Target sequence, a GIY-YIG nuclease family protein from Bacteroidota: MINYIVYILHSEKLNRYYIGYTSNFDLRLEFHKNAPPNKYTANAEDWTLFFNLICNTKAQALSIEKHIKNMKSKVYVENLIKYPEISQKLLIKFKSDS

Starting binder, a nanobody (VHH) of 117 residues: QVQLVESGGGLVQSGDSLRLSCTASGRTFRIMFMGWYRQAPGKRRELVADIFDNGFTLYADSVKGRFTISRDNTKDTVYLQMNSLKPEDTAVYYCNAFHLSSGKDYWGKGTQVTVSS

Computed backbone of the complex, before any changes:
């Protein structure tokens, strides 16, 4: 089974978010593959999984990942958890992407 | 440093249920990704279920719909509820904790589950 997942990691210490995409069924494999110290999480010990969204297609997931990255807004990222309807609207908006 | 202690294994019959527990000692349980793996004789250790710090869960296809992983951050404990057990579920079950920031895994010593026909 293949899952198309947009995910967001958070470090409270750094007050930073990292937005990513994976097609791995097992998110743990994704994180082992991209684990610190070689990338974005190297400067803190408190990175956690903040948000995840399962998408229907790779194209949809990539479009949503790009959209969230382009907002460049911590408030927008935080609102993804607070308002689940934002995620539903994103899935609809990018539904025709394939 | 994290230490993990599993419990709840045993000998059961096909169709029975069993609940495994894994208690963590050390700090940082709340931010750890927790999981259950299993290893049958002569086979490689394989993923059974993951539960992430935010409560998101993933399951191997072979156990989906039968097993449920959960966590209780107030007790530093992760559970695996195993329903409708089959002989092919026979294995040593290992608790795992993964610290995302360091990339380190911590493993329990395992608990035996044996399912007879």
């Amino acid at each position: 089974m293949i899952n198309y997942i947009v995910y967001i990691l958070h470090s409270e210490k750094l007050n930073r978010y990292y937005i990513g995409y994976t097609s791995n069924f097992d998110l743990r494999l994704e994180f082992h593959k991209n684990a610190p110290p070689n990338k974005y999480t190297a400067n803190a010990e408190d990175w956690t999984l903040f948000f995840n969204l399962i998408c229907n297609t790779k194209a949809q997931a990539l479009s949503i990942e790009k959209h969230i990255k382009n907002m460049k807004s911590k408030v927008y990222v935080e609102n993804l958890i607070k308002y689940p309807e934002i995620s539903q609207k994103l899935l609809i908006k990018f539904k025709s992407d394939s | 440093q994290v230490q993990l202690v599993e419990s709840g294994g045993g000998l059961v019959q096909s169709g029975d249920s069993l609940r495994l527990s894994c208690t963590a000692s050390g700090r940082t349980f709340r931010i750890m990704f927790m999981g259950w793996y299993r290893q049958a004789p002569g086979k490689r250790r394989e993923l059974v279920a993951d539960i992430f710090d935010n409560g998101f869960t993933l399951y191997a296809d072979s156990v989906k719909g039968r097993f449920t992983i959960s966590r209780d951050n107030t007790k530093d404990t992760v559970y695996l509820q195993m329903n409708s057990l089959k002989p092919e579920d026979t294995a040593v079950y290992y608790c795992n904790a993964f610290h995302l920031s360091s990339g380190k895994d911590y493993w329990g010593k395992g608990t035996q589950v044996t399912v007879s026909s």

Both chains are numbered sequentially, without an antibody numbering scheme. The site on the target combines a helix bearing L27, R28, F31 and H32, strand residues L9, T48 to N52 and I54, and loop residues including F25, D26 and A44 to W47. The starting binder meets the helix mainly through CDR1 and CDR3, the strand mainly through CDR2, and the loop around E45 through CDR3. All structures and outcomes here are computed, so any effect on binding is a plausible prediction and not a measurement.

The first trial, F98W in CDR3, is strongly disfavored by the calculation. Binder F98 lies against R28, F31 and H32 of the target helix, whereas the tryptophan variant has no reliable binding pose. The larger indole may not fit a space that suits a phenyl ring.

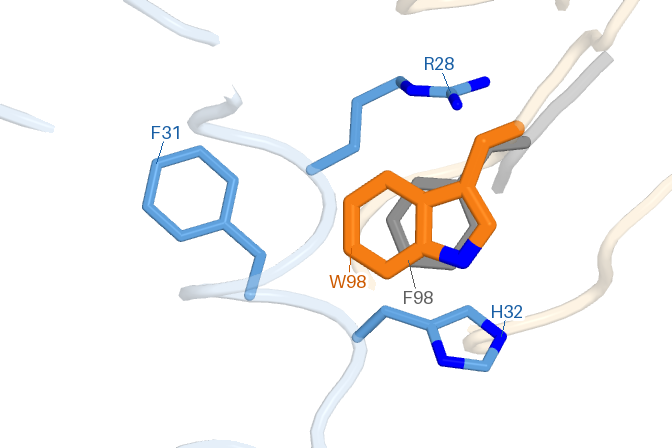
F98W beside target R28, F31 and H32, with the old side chain in gray, the new one in orange and target residues in blue. Only one of the repeated predictions is pictured each time, with dashes for its possible hydrogen bonds; the text follows the consensus of the predictions, so the two can differ.

The calculation also strongly disfavors F52T/N54F in CDR2. Binder F52 rests on target L27 and L49, while N54 touches L49 and hydrogen bonds to target N52. The pair gives up an aromatic ring at one position and a polar amide at the other, and the complex can no longer be placed with confidence. Either change could be responsible.

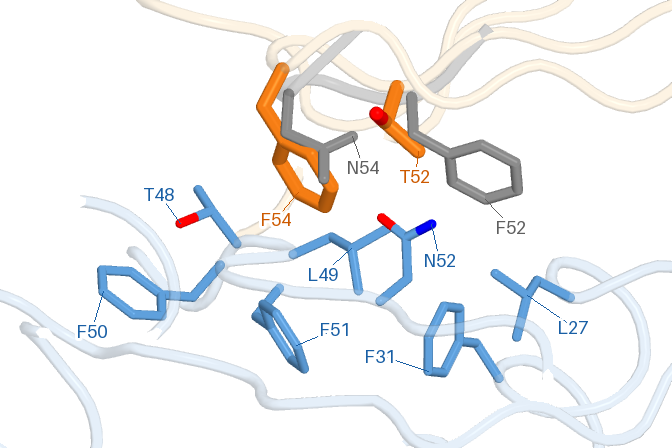
F52T/N54F laid onto the earlier pose, near target L27, L49 and N52.

M34Y/F98D is likewise heavily disfavored, and no dependable pose emerges. Binder M34, in CDR1, only grazes target R28. An aspartate at 98 could in principle pair with that arginine, but it cannot replace the ring's nonpolar surface against target F31. That loss is a plausible cause, although the added bulk at 34 may also matter.

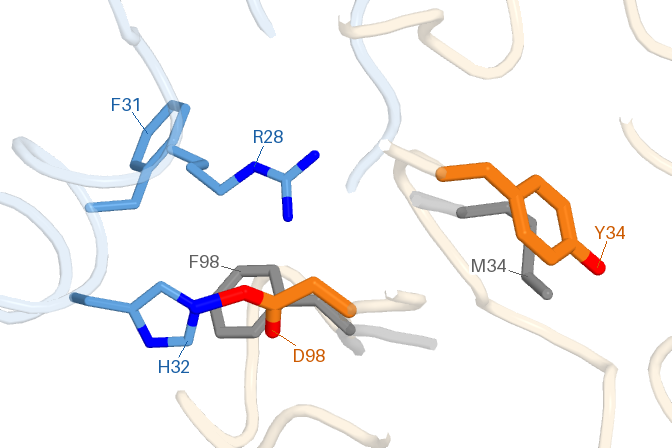
M34Y/F98D with target R28, F31 and H32.

D53T, in CDR2, is favored by the calculation. The aspartate touches target T48 and L49 and hydrogen bonds to the L49 backbone; threonine keeps the bond and the contact with T48. Elsewhere, binder R30 gains a salt bridge to target E12, and binder F33 loses its backbone hydrogen bond to target R28. A neutral side chain may be easier to bury against the strand than a carboxylate. This variant becomes the best design so far.

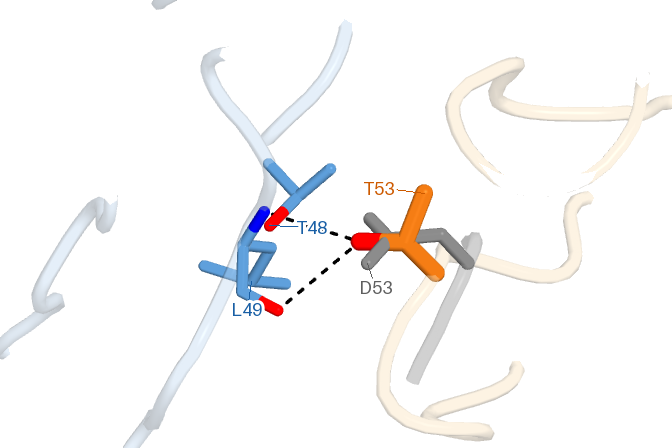
D53T beside target T48 and L49.

With T53 in place, N54T/L100Y is strongly disfavored. Binder L100, in CDR3, sits among target L9, F31, W47 and T48, a largely hydrophobic patch where tyrosine may be too long or too polar. Threonine at 54 may also fail to reach target N52 as asparagine does. The variant's pose is too uncertain to distinguish these explanations.

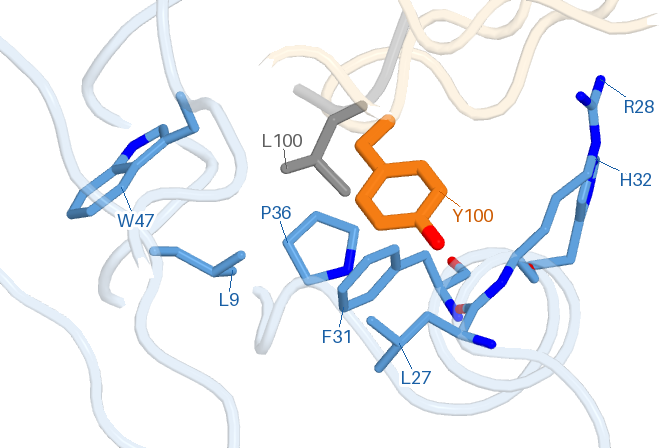
L100Y from the N54T/L100Y variant, laid onto the earlier pose near target L9, F31 and W47.

The calculation disfavors D50E, at the start of CDR2. Both acids form a salt bridge with target R28 and lie close to the like charge of target D26. The losses occur elsewhere: binder F56 leaves target L27, and binder L100 leaves target W47 and T48. In this background, the extra methylene may shift the binder enough to loosen its packing.

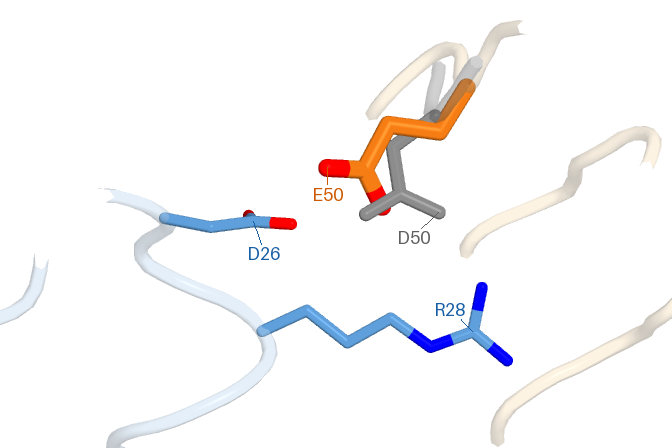
D50E with target D26 and R28.

F52D/L100Y is disfavored by a wide margin and yields no trustworthy pose. It replaces the binder's ring on target L27 and L49 with a charge, close to the already acidic target D26, and again puts tyrosine into the patch around target L9 and F31. Both changes look chemically costly, but their effects cannot be separated.

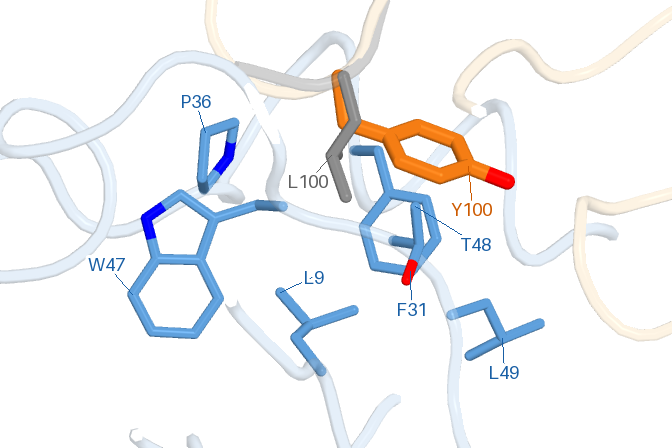
L100Y from the F52D/L100Y variant, laid onto the earlier pose near target L9, F31, W47 and L49.

At the same two positions, F52I/L100R is also strongly disfavored, again without a settled pose. Isoleucine keeps binder position 52 hydrophobic but lacks the flat face of a ring, while arginine brings a long, charged side chain to the nonpolar surroundings of L100. The result fits a preference for an aromatic at 52, a compact hydrophobe at 100, or both.

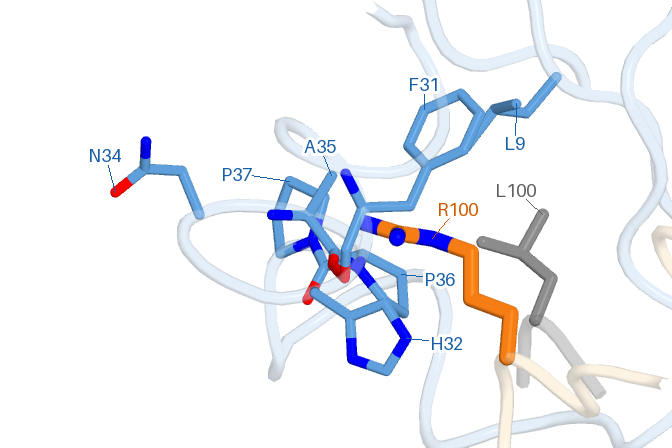
L100R from the F52I/L100R variant, laid onto the earlier pose near target L9, F31 and H32.

A97R, in CDR3, is disfavored by the calculation. Neither alanine nor arginine makes a lasting contact with the target, yet binder L100 loses target T48 and binder S101 loses its hydrogen bond to the backbone of target E45. The effect is probably indirect, with the large side chain disturbing the shape of CDR3.

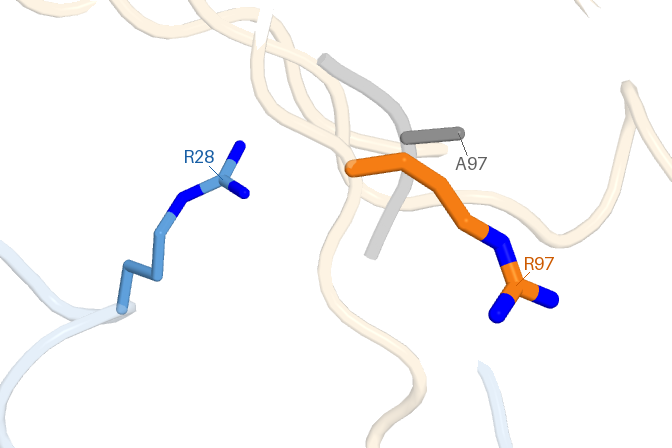
A97R with target R28.

In CDR1, the calculation disfavors F33S. The phenylalanine covers target F31 and L49, whereas serine merely brushes target R28. Binder I31 and N54 pick up contacts with target D46 and F50, respectively, but these apparently do not make up for removing a ring from between the helix and the strand.

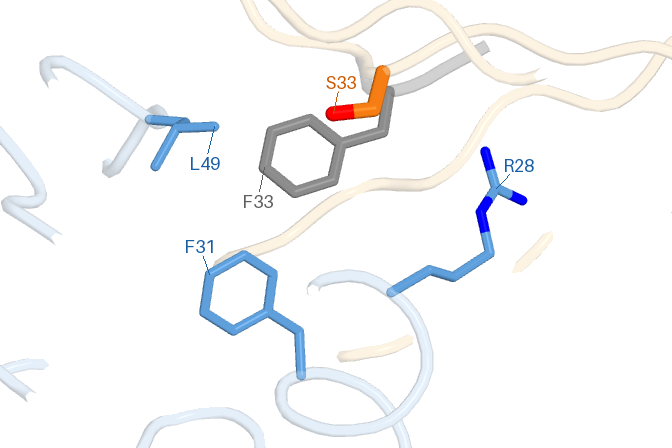
F33S with target R28, F31 and L49.

S101K, in CDR3, is disfavored as well. Binder S101 hydrogen bonds to the backbone of target A44, E45 and W47, while lysine only lies against T41 and E45, forming no salt bridge with the glutamate. Binder L100 also loses target W47, though I31 and N54 make the same gains as in the previous trial. The short hydroxyl seems better matched to this loop than a long, flexible cation.

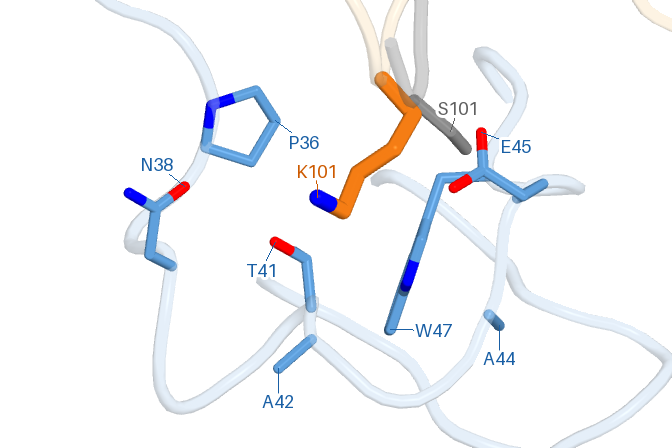
S101K near target T41, A44, E45 and W47.

The calculation favors F52Y/F56Y in CDR2. Binder Y52 retains the packing on target L27 and L49, and adds hydrogen bonds to D26 and the L27 backbone. Binder Y56 stays on target N52 and I54 but leaves L27. Elsewhere, binder L58 reaches target F25 and the G103 backbone bonds to target H32, while S101 loses its bonds to target A44 and E45. Keeping a ring at 52 while giving it polar partners is an attractive explanation, although neither tyrosine is tested alone. Both are carried forward in the best design so far.

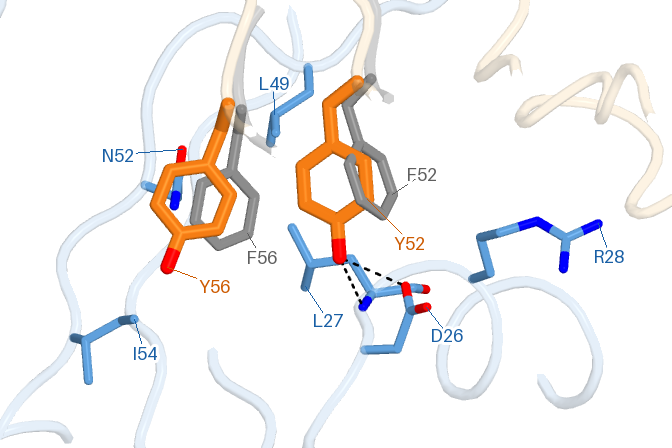
F52Y/F56Y with target D26, L27, L49, N52 and I54.

T28D, in the binder's CDR1, is neither favored nor disfavored to any clear degree. Neither side chain engages the target consistently, which probably explains the tolerance. Binder S101 regains its hydrogen bond to the backbone of target A44, but the mutation is not kept.

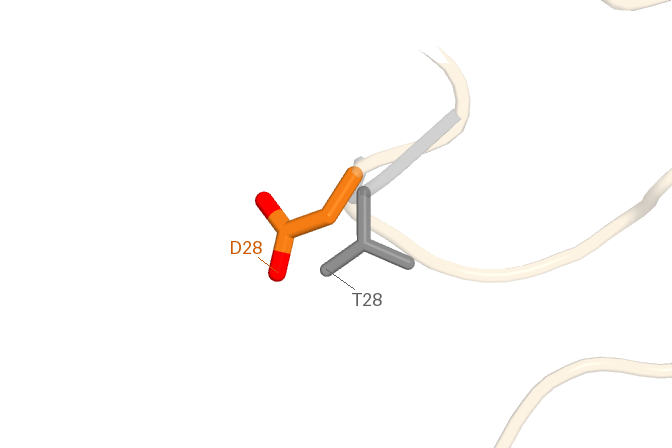
T28D, with no target residue close enough to be drawn.

M32F/D50E is favored by the calculation and becomes the best design so far. Binder position 32, in CDR1, has no persistent target contact before or after. E50 remains near target D26 and now packs against R28 in place of the salt bridge. Binder R27 gains a salt bridge to target E45 and I31 reaches target D46, while hydrogen bonds from binder N96 to target R28 and from binder G103 to target H32 disappear. F32 may reshape CDR1, but it cannot take the credit alone: D50E by itself was disfavored before the tyrosines were present, and may behave differently beside them.

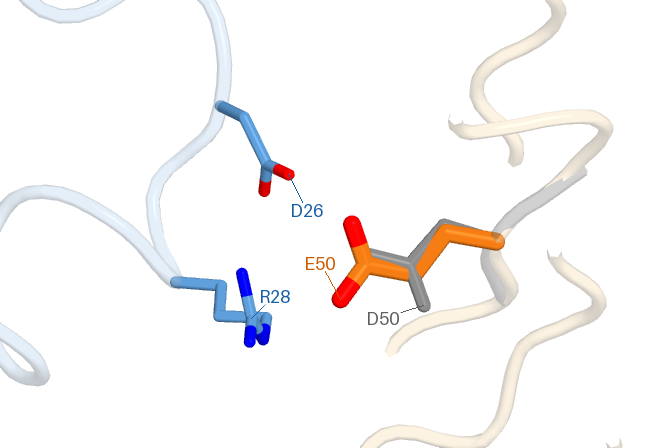
D50E from the M32F/D50E variant, with target D26 and R28.

Against this design, S101N is strongly disfavored. Like serine, asparagine hydrogen bonds to the backbone of target A44 and W47 and touches E45 and W47. The only loss is the packing of binder H99 on target E45, so the contacts do not explain the size of the effect. Taken with S101K, the result suggests that this position has little room for a larger side chain.

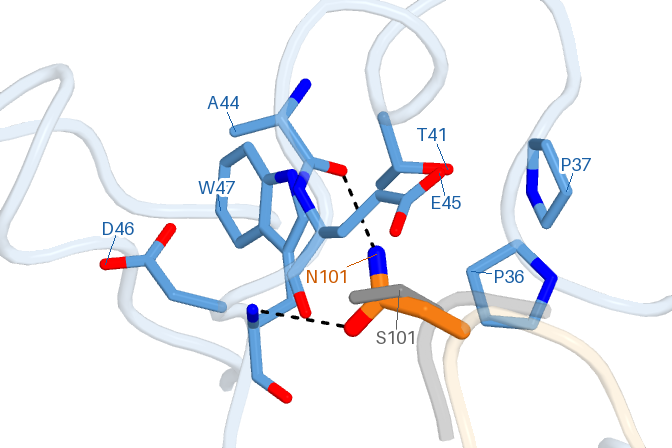
S101N near target A44, E45 and W47.

The calculation disfavors E50D/T53N. Binder D50 restores the salt bridge to target R28, and binder N96 regains its hydrogen bond to that arginine. N53 keeps the contact with target T48 and the bond to the L49 backbone, and also packs on L49. These gains do not account for the outcome, and neither mutation can be singled out. Added contacts evidently need not improve the prediction.

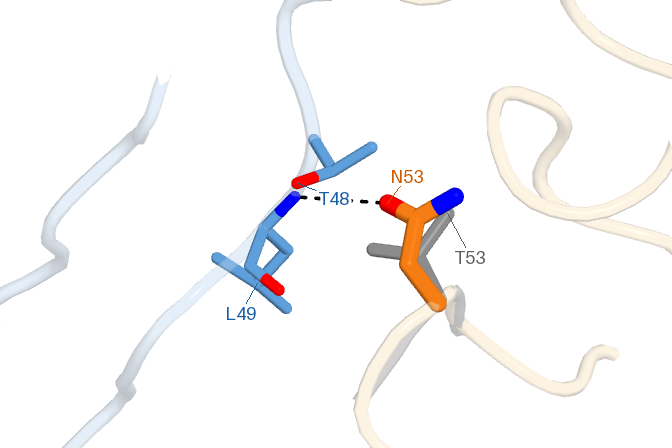
T53N from the E50D/T53N variant, beside target T48 and L49.

The best design overall carries M32F/D50E/F52Y/D53T/F56Y. It is strongly favored over the starting binder, and its interface is predicted with confidence.

Final sequence: QVQLVESGGGLVQSGDSLRLSCTASGRTFRIFFMGWYRQAPGKRRELVAEIYTNGYTLYADSVKGRFTISRDNTKDTVYLQMNSLKPEDTAVYYCNAFHLSSGKDYWGKGTQVTVSS

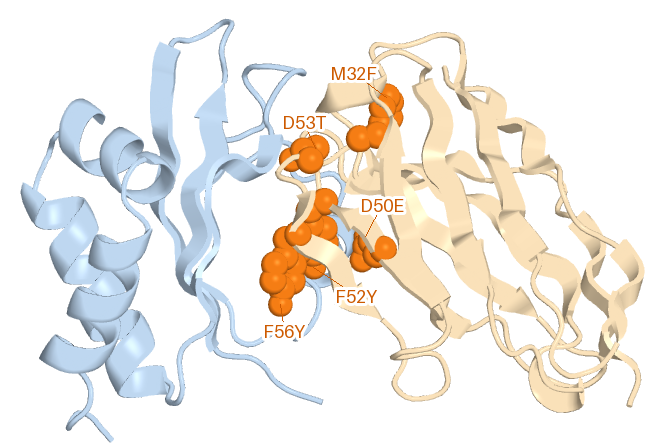
The whole final complex, with the target in pale blue, the binder in pale orange and the side chains that differ from the start as orange spheres.

For this target, the predictions favor aromatic and aliphatic side chains over the helix and neighboring strands: binder F33 on target L27, R28 and L49, F98 on R28, F31 and H32, and L100 on L9 and F31. Tyrosine suits binder position 52, where it combines packing with hydrogen bonds to target D26 and L27, and is accepted alongside it at 56. Small, neutral polar residues suit the exposed backbone, with binder T53 at target L49 and S101 at the loop from A44 to W47, while binder N54 bonds to target N52. Charge pairs complete the modelled interface, joining binder D105 to target R28 and binder R27 to target E45. The preferred acid at binder position 50 appears to depend on the other mutations present.

The predictions argue against enlarging binder positions 97, 98 or 101, and against trading the ring at 33 for serine. Every variant that removes the ring at 52 or replaces L100 is also strongly disfavored, though each carries a second mutation, so these are less certain guides to the individual positions.